# Antibody Fv swaps at the ArsD interface

The target was ArsD, the arsenical resistance operon trans-acting repressor from Listeria grayi.

Target sequence: MREIICYCLQDDPESEELEIFRETKKAIETEAFKRIMEKTPEMQLYIKTDSPEAFRKNRLVAQKLVDEGEAAFPLVFLDGAIYRSGKFIEMKELAALLNIGISIQREEE

Starting Fv, numbered sequentially along each chain: VH: EVQLVESGGGVVQPGRSLRLSCAASGFYFFVSPMHWVRQAPGRGLEWVAVIWPFNLGIHYVDSVKGRFTISRDNSKNTLYLQMNSLRAEDTAVYFCASLAEDLKSEDDYWGQGTLVTVSS VL: DIQMTQSPSSLSASVGDRVTITCRASQSIGKLLNWYQQKPGKAPNLLIFAASRLKSGVPSRFSGSGSGTEFTLTISSLQPEDFAAYYCLQWKSDPLTFGQGTRLEIK

Backbone model:
């Protein structure tokens, strides 16, 4: 099961990366995508102002905030491990991570 | 405002090819499964093909498999249908669509259609 | 493949009548069914999604019911603008399949 969890200190309605992440999460949670995917990846976005408990419950997040402060964020986890610190996940990366473990249908001649 | 605009239809002889295009705007094309649906004159709707985002899959109705190829270009927000070896029974209005395929979302978008006529 | 059998194929009714259109699936599709209305020369318009959920802006005289293999679209008090073709669509599995259609005519 692929799990992608992002921690951001603030919402930014102008952020293209946040918009892409949210729209991708909405899409994969639809019945259509559940029908086609072998295992539905889990995607989650926590904004500190909306979900302060999520920042406290994850020890790695809490430690990053203590050790590096705001500079560690956005903080991206992949399968429970820190994947990226200080920069958000890009669209190409997200597309590649979602494709992991998914069979690609081949066209026959 | 969501728009889907088909183009590329026309009159062709049997055995020839056409390429349909569908320009999309106003919604998140890159995460949407995209469909082609056709309707022969005076007849019902027939689903033709789907292409899923993220290379998750391509499926066709049996009657067009091996002759039609669906594709997408996310950088241009454009869906395509390459139709080869056309037959008289392929004569129809071809719609591109993003269908409501969820228990909660009512988002459902159709183009105006483009007419393909296959006749001698 | 899932076949959708829609009935009746055509129907005449008067303004004010209650009209019922039925679709049967060849296997269970849960609630993964939509109803569409199509007027001549136009693209289909979604009326009902997920078997029973009314799309925003669709008049409340339209309703959908059913689950599994049998589904109905009901128009509780027919209006002149309701004469059109109606189609169900299953979206449980590819290939997606439409019912054959019902042509609703006003007497």
């Amino acid at each position: 099961m692929r799990e992608i969890i992002c921690y951001c200190l603030q919402d930014d309605p102008e952020s293209e990366e946040l918009e892409i992440f949210r729209e991708t999460k909405k899409a994969i949670e639809t019945e259509a995508f559940k029908r086609i995917m072998e295992k539905t990846p889990e995607m989650q976005l926590y904004i500190k102002t909306d979900s302060p408990e999520a920042f406290r419950k994850n020890r790695l997040v809490a430690q990053k905030l203590v050790d590096e402060g705001e500079a560690a964020f956005p903080l991206v986890f992949l399968d429970g491990a820190i994947y990226r610190s200080g920069k958000f996940i890009e669209m190409k990366e997200l597309a590649a991570l979602l494709n992991i473990g998914i069979s690609i249908q081949r066209e026959e001649e | 405002e969501v728009q889907l605009v088909e183009s590329g239809g026309g009159v062709v002889q049997p055995g020839r090819s056409l390429r349909l295009s569908c320009a999309a705007s106003g919604f998140y094309f890159f995460v949407s499964p995209m469909h082609w649906v056709r309707q022969a004159p005076g007849r019902g709707l027939e689903w033709v093909a789907v292409i899923w985002p993220f290379n998750l899959g391509i499926h066709y109705v049996d009657s067009v498999k091996g002759r039609f190829t669906i594709s997408r270009d996310n950088s241009k927000n454009t869906l395509y249908l390459q139709m080869n070896s056309l037959r008289a029974e392929d004569t129809a209005v071809y719609f591109c669509a993003s269908l409501a395929e969820d228990l909660k979302s009512e988002d459902d978008y159709w183009g105006q259609g483009t007419l393909v006529t296959v006749s001698s | 493949d899932i076949q959708m059998t829609q009935s009746p194929s055509s129907l005449s009714a008067s303004v004010g009548d209650r009209v019922t259109i039925t679709c049967r699936a060849s296997q269970s599709i849960g609630k993964l069914l939509n109803w569409y209305q199509q007027k001549p020369g136009k693209a289909p318009n979604l009326l009902i999604f997920a078997a029973s959920r009314l799309k925003s802006g669709v008049p409340s005289r339209f309703s959908g019911s059913g689950s599994g293999t049998e589904f109905t679209l009901t128009i509780s008090s027919l209006q002149p603008e309701d004469f059109a073709a109606y189609y169900c669509l299953q979206w449980k599995s590819d290939p997606l399949t439409f019912g054959q259609g019902t042509r609703l005519e006003i007497k």

All structures here were modelled, so every effect on binding is a prediction rather than a measurement.

## The CDR-H2 and CDR-H3 contacts

Step 1, heavy-chain P53I+L103N, was a large predicted loss against the parent (the best design so far, here the starting Fv). Heavy-chain Pro53 had rested on target Phe33, and heavy-chain Leu103 on target Glu31. The variant had no reliable pose, and neither swap could be blamed alone.

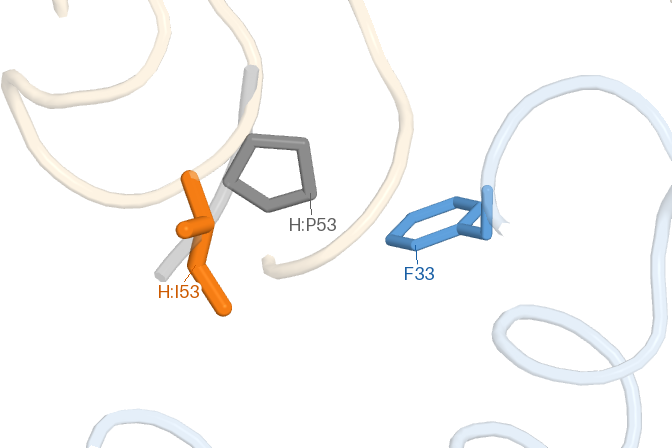
Heavy-chain P53I laid onto the parent's pose near target Phe33, with the old side chain gray, the new one orange and target residues blue. Here and below, any dashes link polar atoms that lie close in one sampled model; the text follows the consensus of the predictions, so the two can differ.

In step 2, heavy-chain E101D left predicted binding about the same, so the parent stayed. The shorter aspartate lost the salt bridge to target Arg35 but kept the packing and backbone hydrogen bond with target Ala32. That salt bridge therefore seemed dispensable.

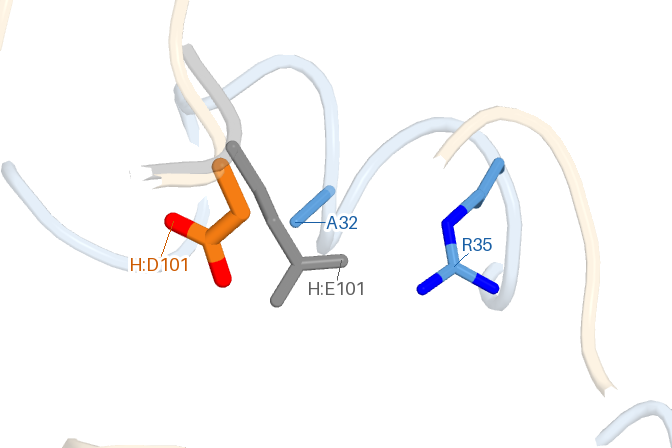
Heavy-chain E101D beside target Ala32 and Arg35.

Step 3, heavy-chain D102E, was predicted to bind far more weakly. The aspartate had lain against target Thr30 and hydrogen-bonded to the backbone of target Glu31. Glutamate kept the charge but gave no dependable pose, suggesting that side-chain length mattered here.

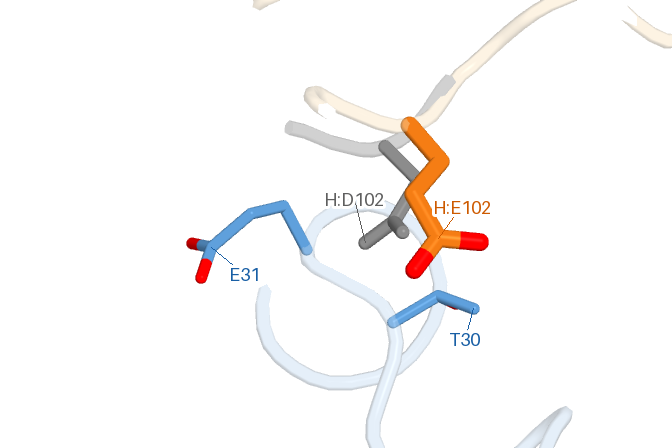
Heavy-chain D102E beside target Thr30 and Glu31.

Step 4 combined heavy-chain W52L with light-chain W91E and made a poorer predicted binder, with an uncertain pose. Heavy-chain Trp52 had covered target Ala32, Phe33, Arg35 and Ile36, while light-chain Trp91 had leaned on target Glu31. Losing either ring, or placing an acid near Glu31, could have been responsible.

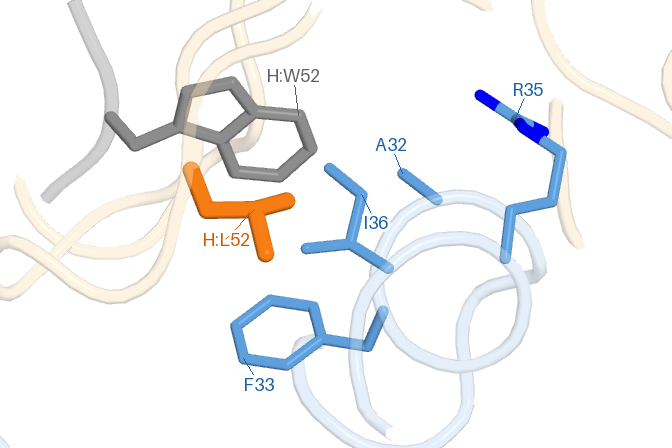
Heavy-chain W52L with target Ala32, Phe33, Arg35 and Ile36.

Heavy-chain D102Y, step 5, was much less likely to bind, by the model, and could not be placed reliably. Like glutamate, tyrosine is longer than aspartate, and it probably could not reproduce the short-range hydrogen bond to the target's Glu31 backbone.

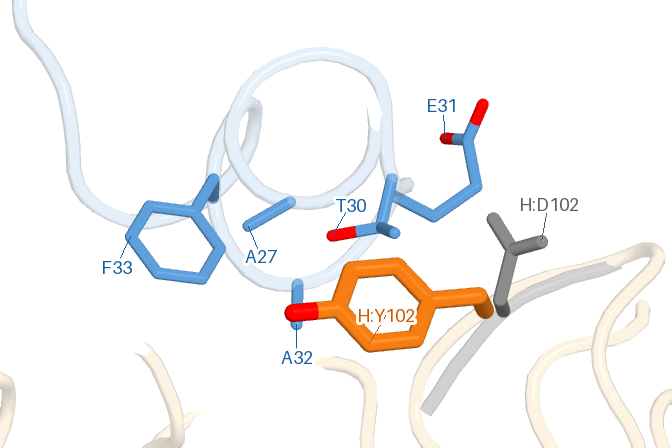
Heavy-chain D102Y laid onto the parent's pose near target Thr30, Glu31 and Ala32.

Step 6, heavy-chain F54Y+L56G, brought a large predicted loss and no trustworthy pose. Heavy-chain Phe54 had sat against target Thr24, Phe33, Ala95 and Leu98, and heavy-chain Leu56 against target Phe33, Ile36, Met37 and Ile102. Adding a hydroxyl and deleting a side chain could each have disturbed this largely hydrophobic patch.

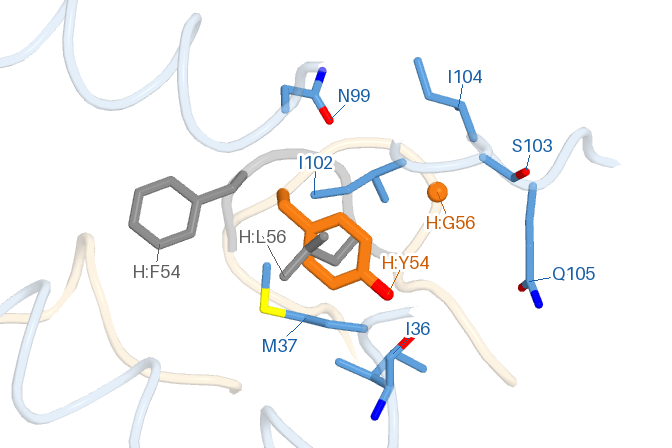
Heavy-chain F54Y+L56G laid onto the parent's pose near target Ile36, Met37, Asn99 and Ile102.

In step 7, heavy-chain F54L was a poorer predicted binder. Leucine still reached target Ala95 but lost target Thr24, Phe33 and Leu98. Hydrophobicity alone was apparently insufficient without the ring's breadth.

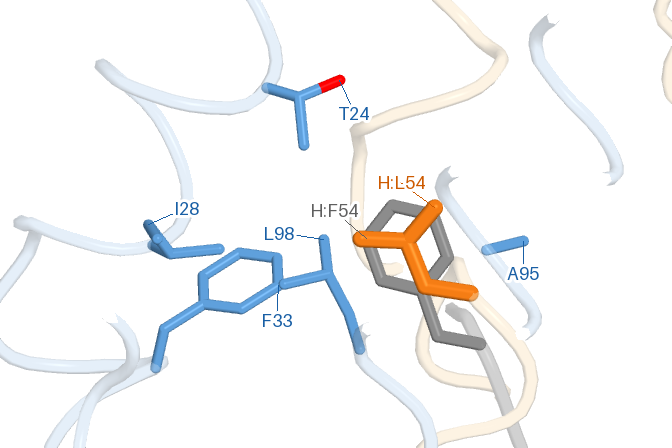
Heavy-chain F54L among target Thr24, Phe33, Ala95 and Leu98.

Step 8, heavy-chain P53V+L103I, was predicted to bind much more weakly, and its pose was unresolved. Both replacements were nonpolar, yet beta-branched side chains may have fitted poorly against target Phe33 and Glu31. Removing proline may also have loosened CDR-H2.

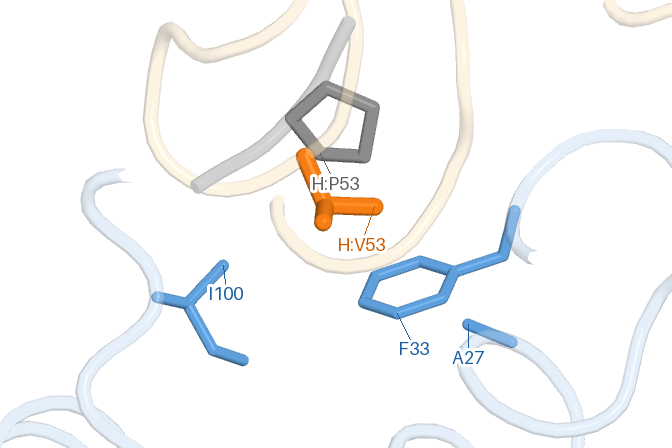
Heavy-chain P53V near target Ala27, Phe33 and Ile100.

## The light chain and target Arg35

Light-chain K92R, step 9, made no real predicted difference and was not kept. Lysine had only grazed target Arg35, whereas the arginine variant formed a backbone hydrogen bond to it, with no evident benefit.

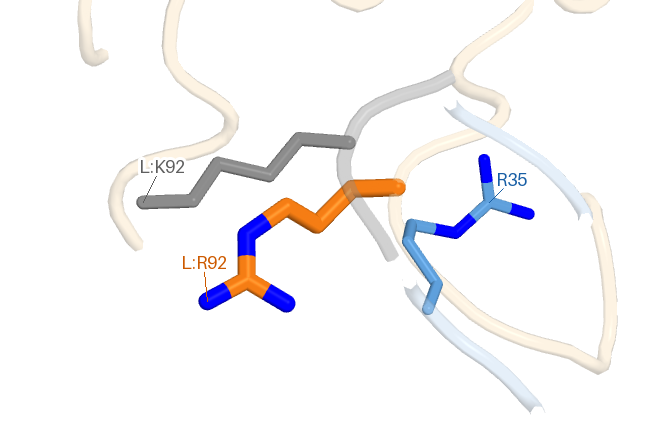
Light-chain K92R beside target Arg35.

Step 10 paired heavy-chain D102E with light-chain K92E for a predicted loss. Heavy-chain Glu102 stayed on target Thr30 but lacked the hydrogen bond to target Glu31, and light-chain Glu92 merely brushed target Arg35. Heavy-chain Glu101 also lost its backbone bond to target Ala32, and light-chain Trp91 its packing on Glu31. The contacts did not explain why this setback was milder than with D102E alone.

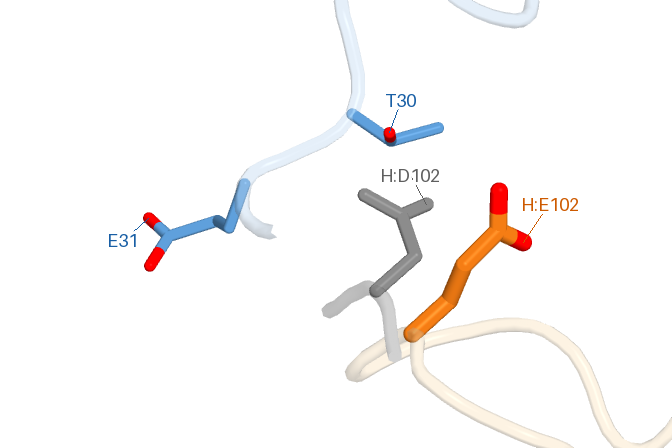
Heavy-chain D102E with target Thr30 and Glu31.

In step 11, heavy-chain N55T with light-chain L96Y was about as likely to bind as the parent, by the model, and was dropped. Marginal contacts became hydrogen bonds, from the threonine to target Asn99 and from the tyrosine to target Arg35. However, Arg35 lost its packing against heavy-chain Trp52 and its salt bridges to heavy-chain Glu101 and light-chain Asp94, so the changes may have cancelled.

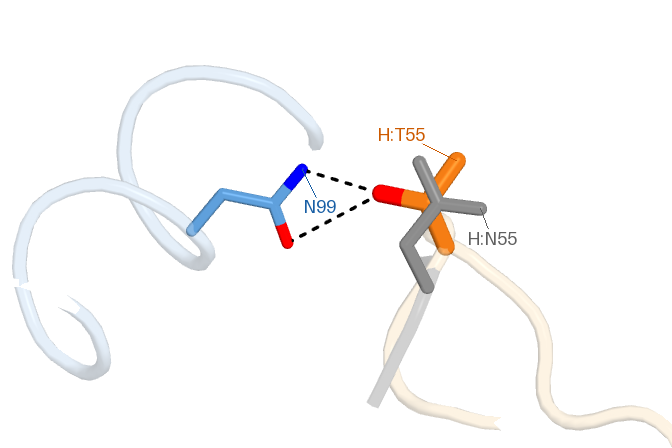
Heavy-chain N55T beside target Asn99.

Step 12, heavy-chain W52Y with light-chain D94A, was a predicted gain and became the parent. Tyrosine kept the packing on target Ala32, Phe33 and Ile36, and added hydrogen bonds to the Ala32 backbone and target Arg35. Light-chain Ala94 gave up the Arg35 salt bridge and made no lasting contact. Heavy-chain Val31 also reached target Glu23, while heavy-chain Phe54 left Phe33. A ring that also hydrogen-bonds plausibly suited this partly polar site, though neither swap was tested alone.

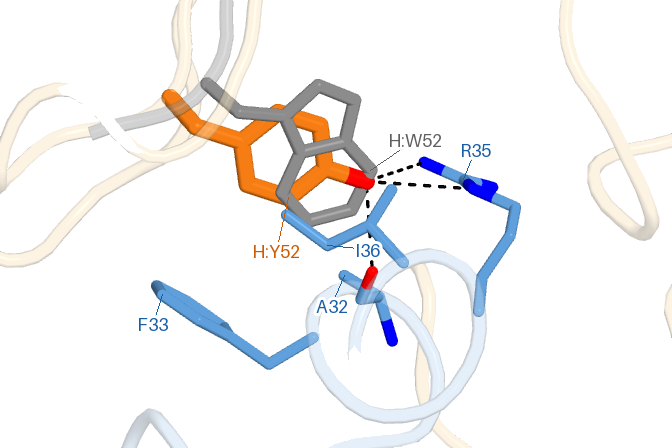
Heavy-chain W52Y with target Ala32, Phe33, Arg35 and Ile36.

## CDR-H1 and the neighbouring CDR-H2 loop

Step 13, heavy-chain Y28V+P53L, was a far poorer predicted binder with no settled pose. Heavy-chain Tyr28 had packed against target Glu19 and Glu23 and hydrogen-bonded to Glu19, a bond valine's side chain cannot make. Proline's contact with target Phe33 was also replaced, so the cause remained ambiguous.

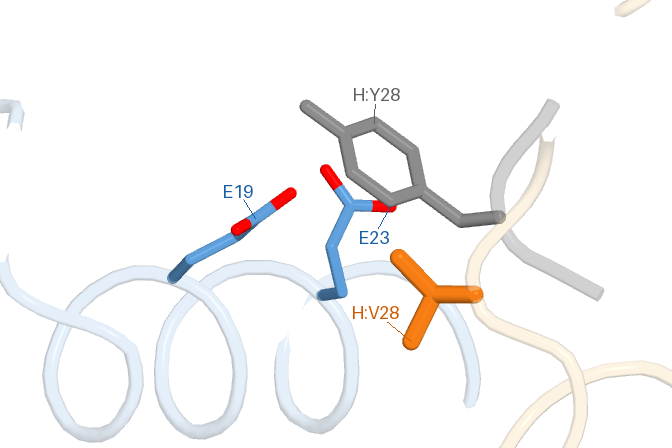
Heavy-chain Y28V beside target Glu19 and Glu23.

In step 14, heavy-chain F30Y+N55G was predicted to bind more tightly and was carried forward. Heavy-chain Tyr30 stayed on target Ile20 and Met91, lost its packing on target Glu23, and took over the hydrogen bond to target Glu19 from heavy-chain Tyr28. Heavy-chain Gly55 only skimmed target Asn99 and Arg106, but its neighbours Phe54 and Leu56 gained contacts with target Met91 and Leu98, respectively. Glycine may have let the loop settle, although the new hydroxyl could equally have helped.

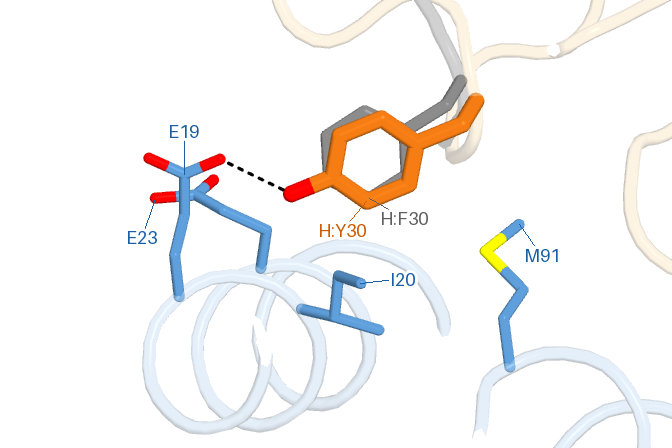
Heavy-chain F30Y with target Glu19, Ile20, Glu23 and Met91.

Heavy-chain Y28W+G55S, step 15, produced a large predicted loss. Tryptophan kept the packing on target Glu19 and Glu23, and the serine residue gained a backbone hydrogen bond to target Asn99. Yet heavy-chain Tyr30 lost its bond to Glu19, and heavy-chain Leu56 pulled away from target Leu98 and Asn99. The damage seemed to fall on neighbouring residues.

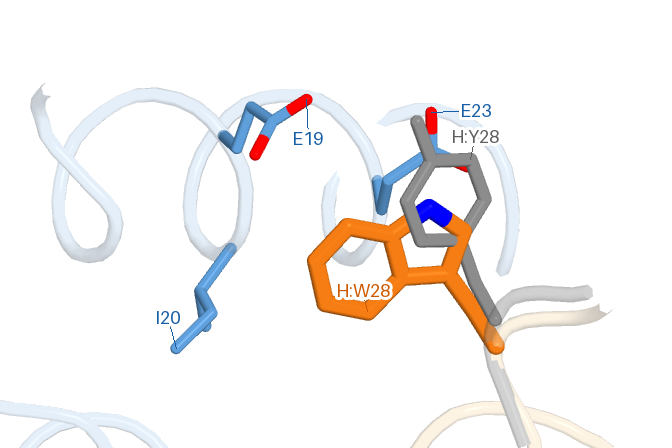
Heavy-chain Y28W near target Glu19, Ile20 and Glu23.

## The loops facing target Glu31 to Ile36

Step 16, heavy-chain Y52L+L103I, was far less likely to bind, by the model, and lacked a credible pose. Leucine offered neither tyrosine's ring nor its hydroxyl for target Ala32 and Arg35. Isoleucine may also have altered the fit against target Glu31.

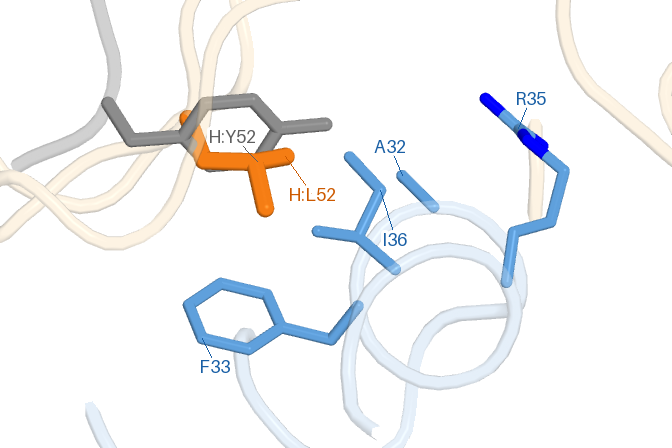
Heavy-chain Y52L with target Ala32, Phe33, Arg35 and Ile36.

In step 17, heavy-chain Y52Q alone was a much poorer predicted binder, again without a reliable pose. Glutamine can form hydrogen bonds, so this result suggested that aromatic packing over target Ala32, Phe33 and Ile36 was needed too.

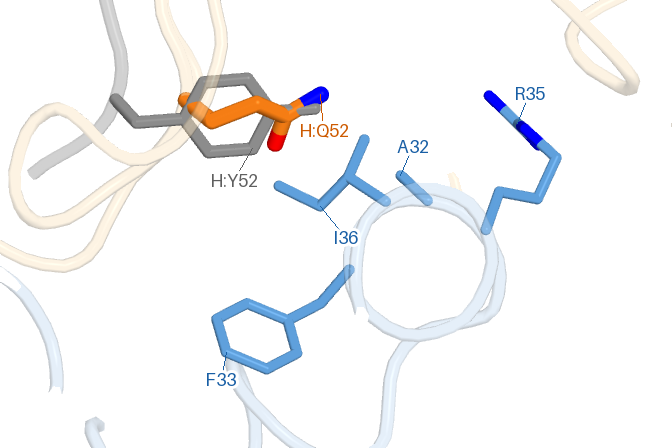
Heavy-chain Y52Q with target Ala32, Phe33, Arg35 and Ile36.

Step 18, light-chain W91F, was a better predicted binder and was kept. Phenylalanine preserved the packing on target Glu31 and the backbone hydrogen bond to target Arg35. Glu31 also gained a backbone hydrogen bond with heavy-chain Glu101 and packing from light-chain Leu32, perhaps because the smaller ring allowed a closer approach.

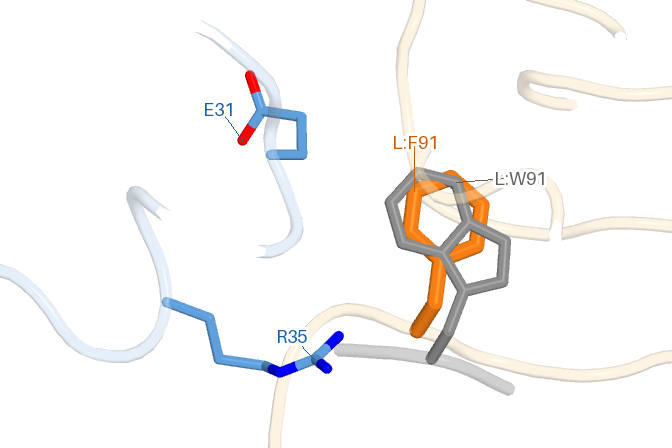
Light-chain W91F beside target Glu31 and Arg35.

## What the target wants from a binder

The best design carried heavy-chain F30Y+W52Y+N55G and light-chain W91F+D94A. It was a far better predicted binder than the starting Fv, with a confidently modelled interface.

Its sequence: VH: EVQLVESGGGVVQPGRSLRLSCAASGFYFYVSPMHWVRQAPGRGLEWVAVIYPFGLGIHYVDSVKGRFTISRDNSKNTLYLQMNSLRAEDTAVYFCASLAEDLKSEDDYWGQGTLVTVSS VL: DIQMTQSPSSLSASVGDRVTITCRASQSIGKLLNWYQQKPGKAPNLLIFAASRLKSGVPSRFSGSGSGTEFTLTISSLQPEDFAAYYCLQFKSAPLTFGQGTRLEIK

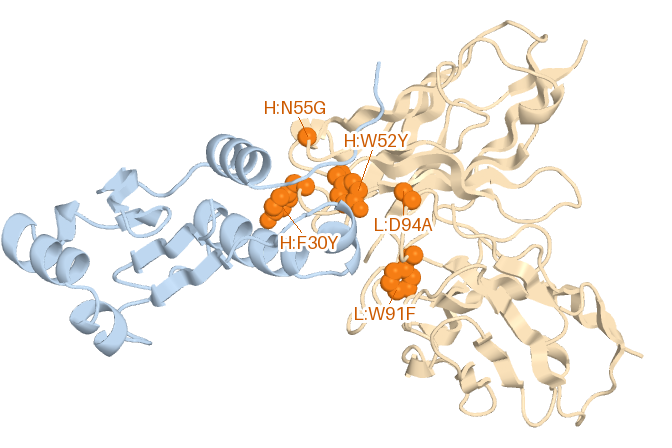
The whole final complex, with the target pale blue, the binder pale orange and side chains that differ from the start as orange spheres.

The predictions favored aromatic rings at the centre: heavy-chain Tyr52 over target Ala32, Phe33 and Ile36, heavy-chain Phe54 against target Thr24, Met91, Ala95 and Leu98, and light-chain Phe91 on target Glu31. They also favored the short heavy-chain Asp102 for bonding to the Glu31 backbone, even with like charges close together.

Evidence from paired swaps was less certain. On the heavy chain, it supported Tyr28 and Tyr30 near target Glu19, Pro53 and hydrophobic Leu56 on target Phe33, a flexible Gly55, and leaving Leu103 alone.

The predictions argued against removing the rings at heavy-chain 52 or 54 and against lengthening heavy-chain 102. Individual salt bridges to target Arg35 appeared expendable, and an added hydrogen bond brought no reliable gain, particularly when neighbouring contacts were lost.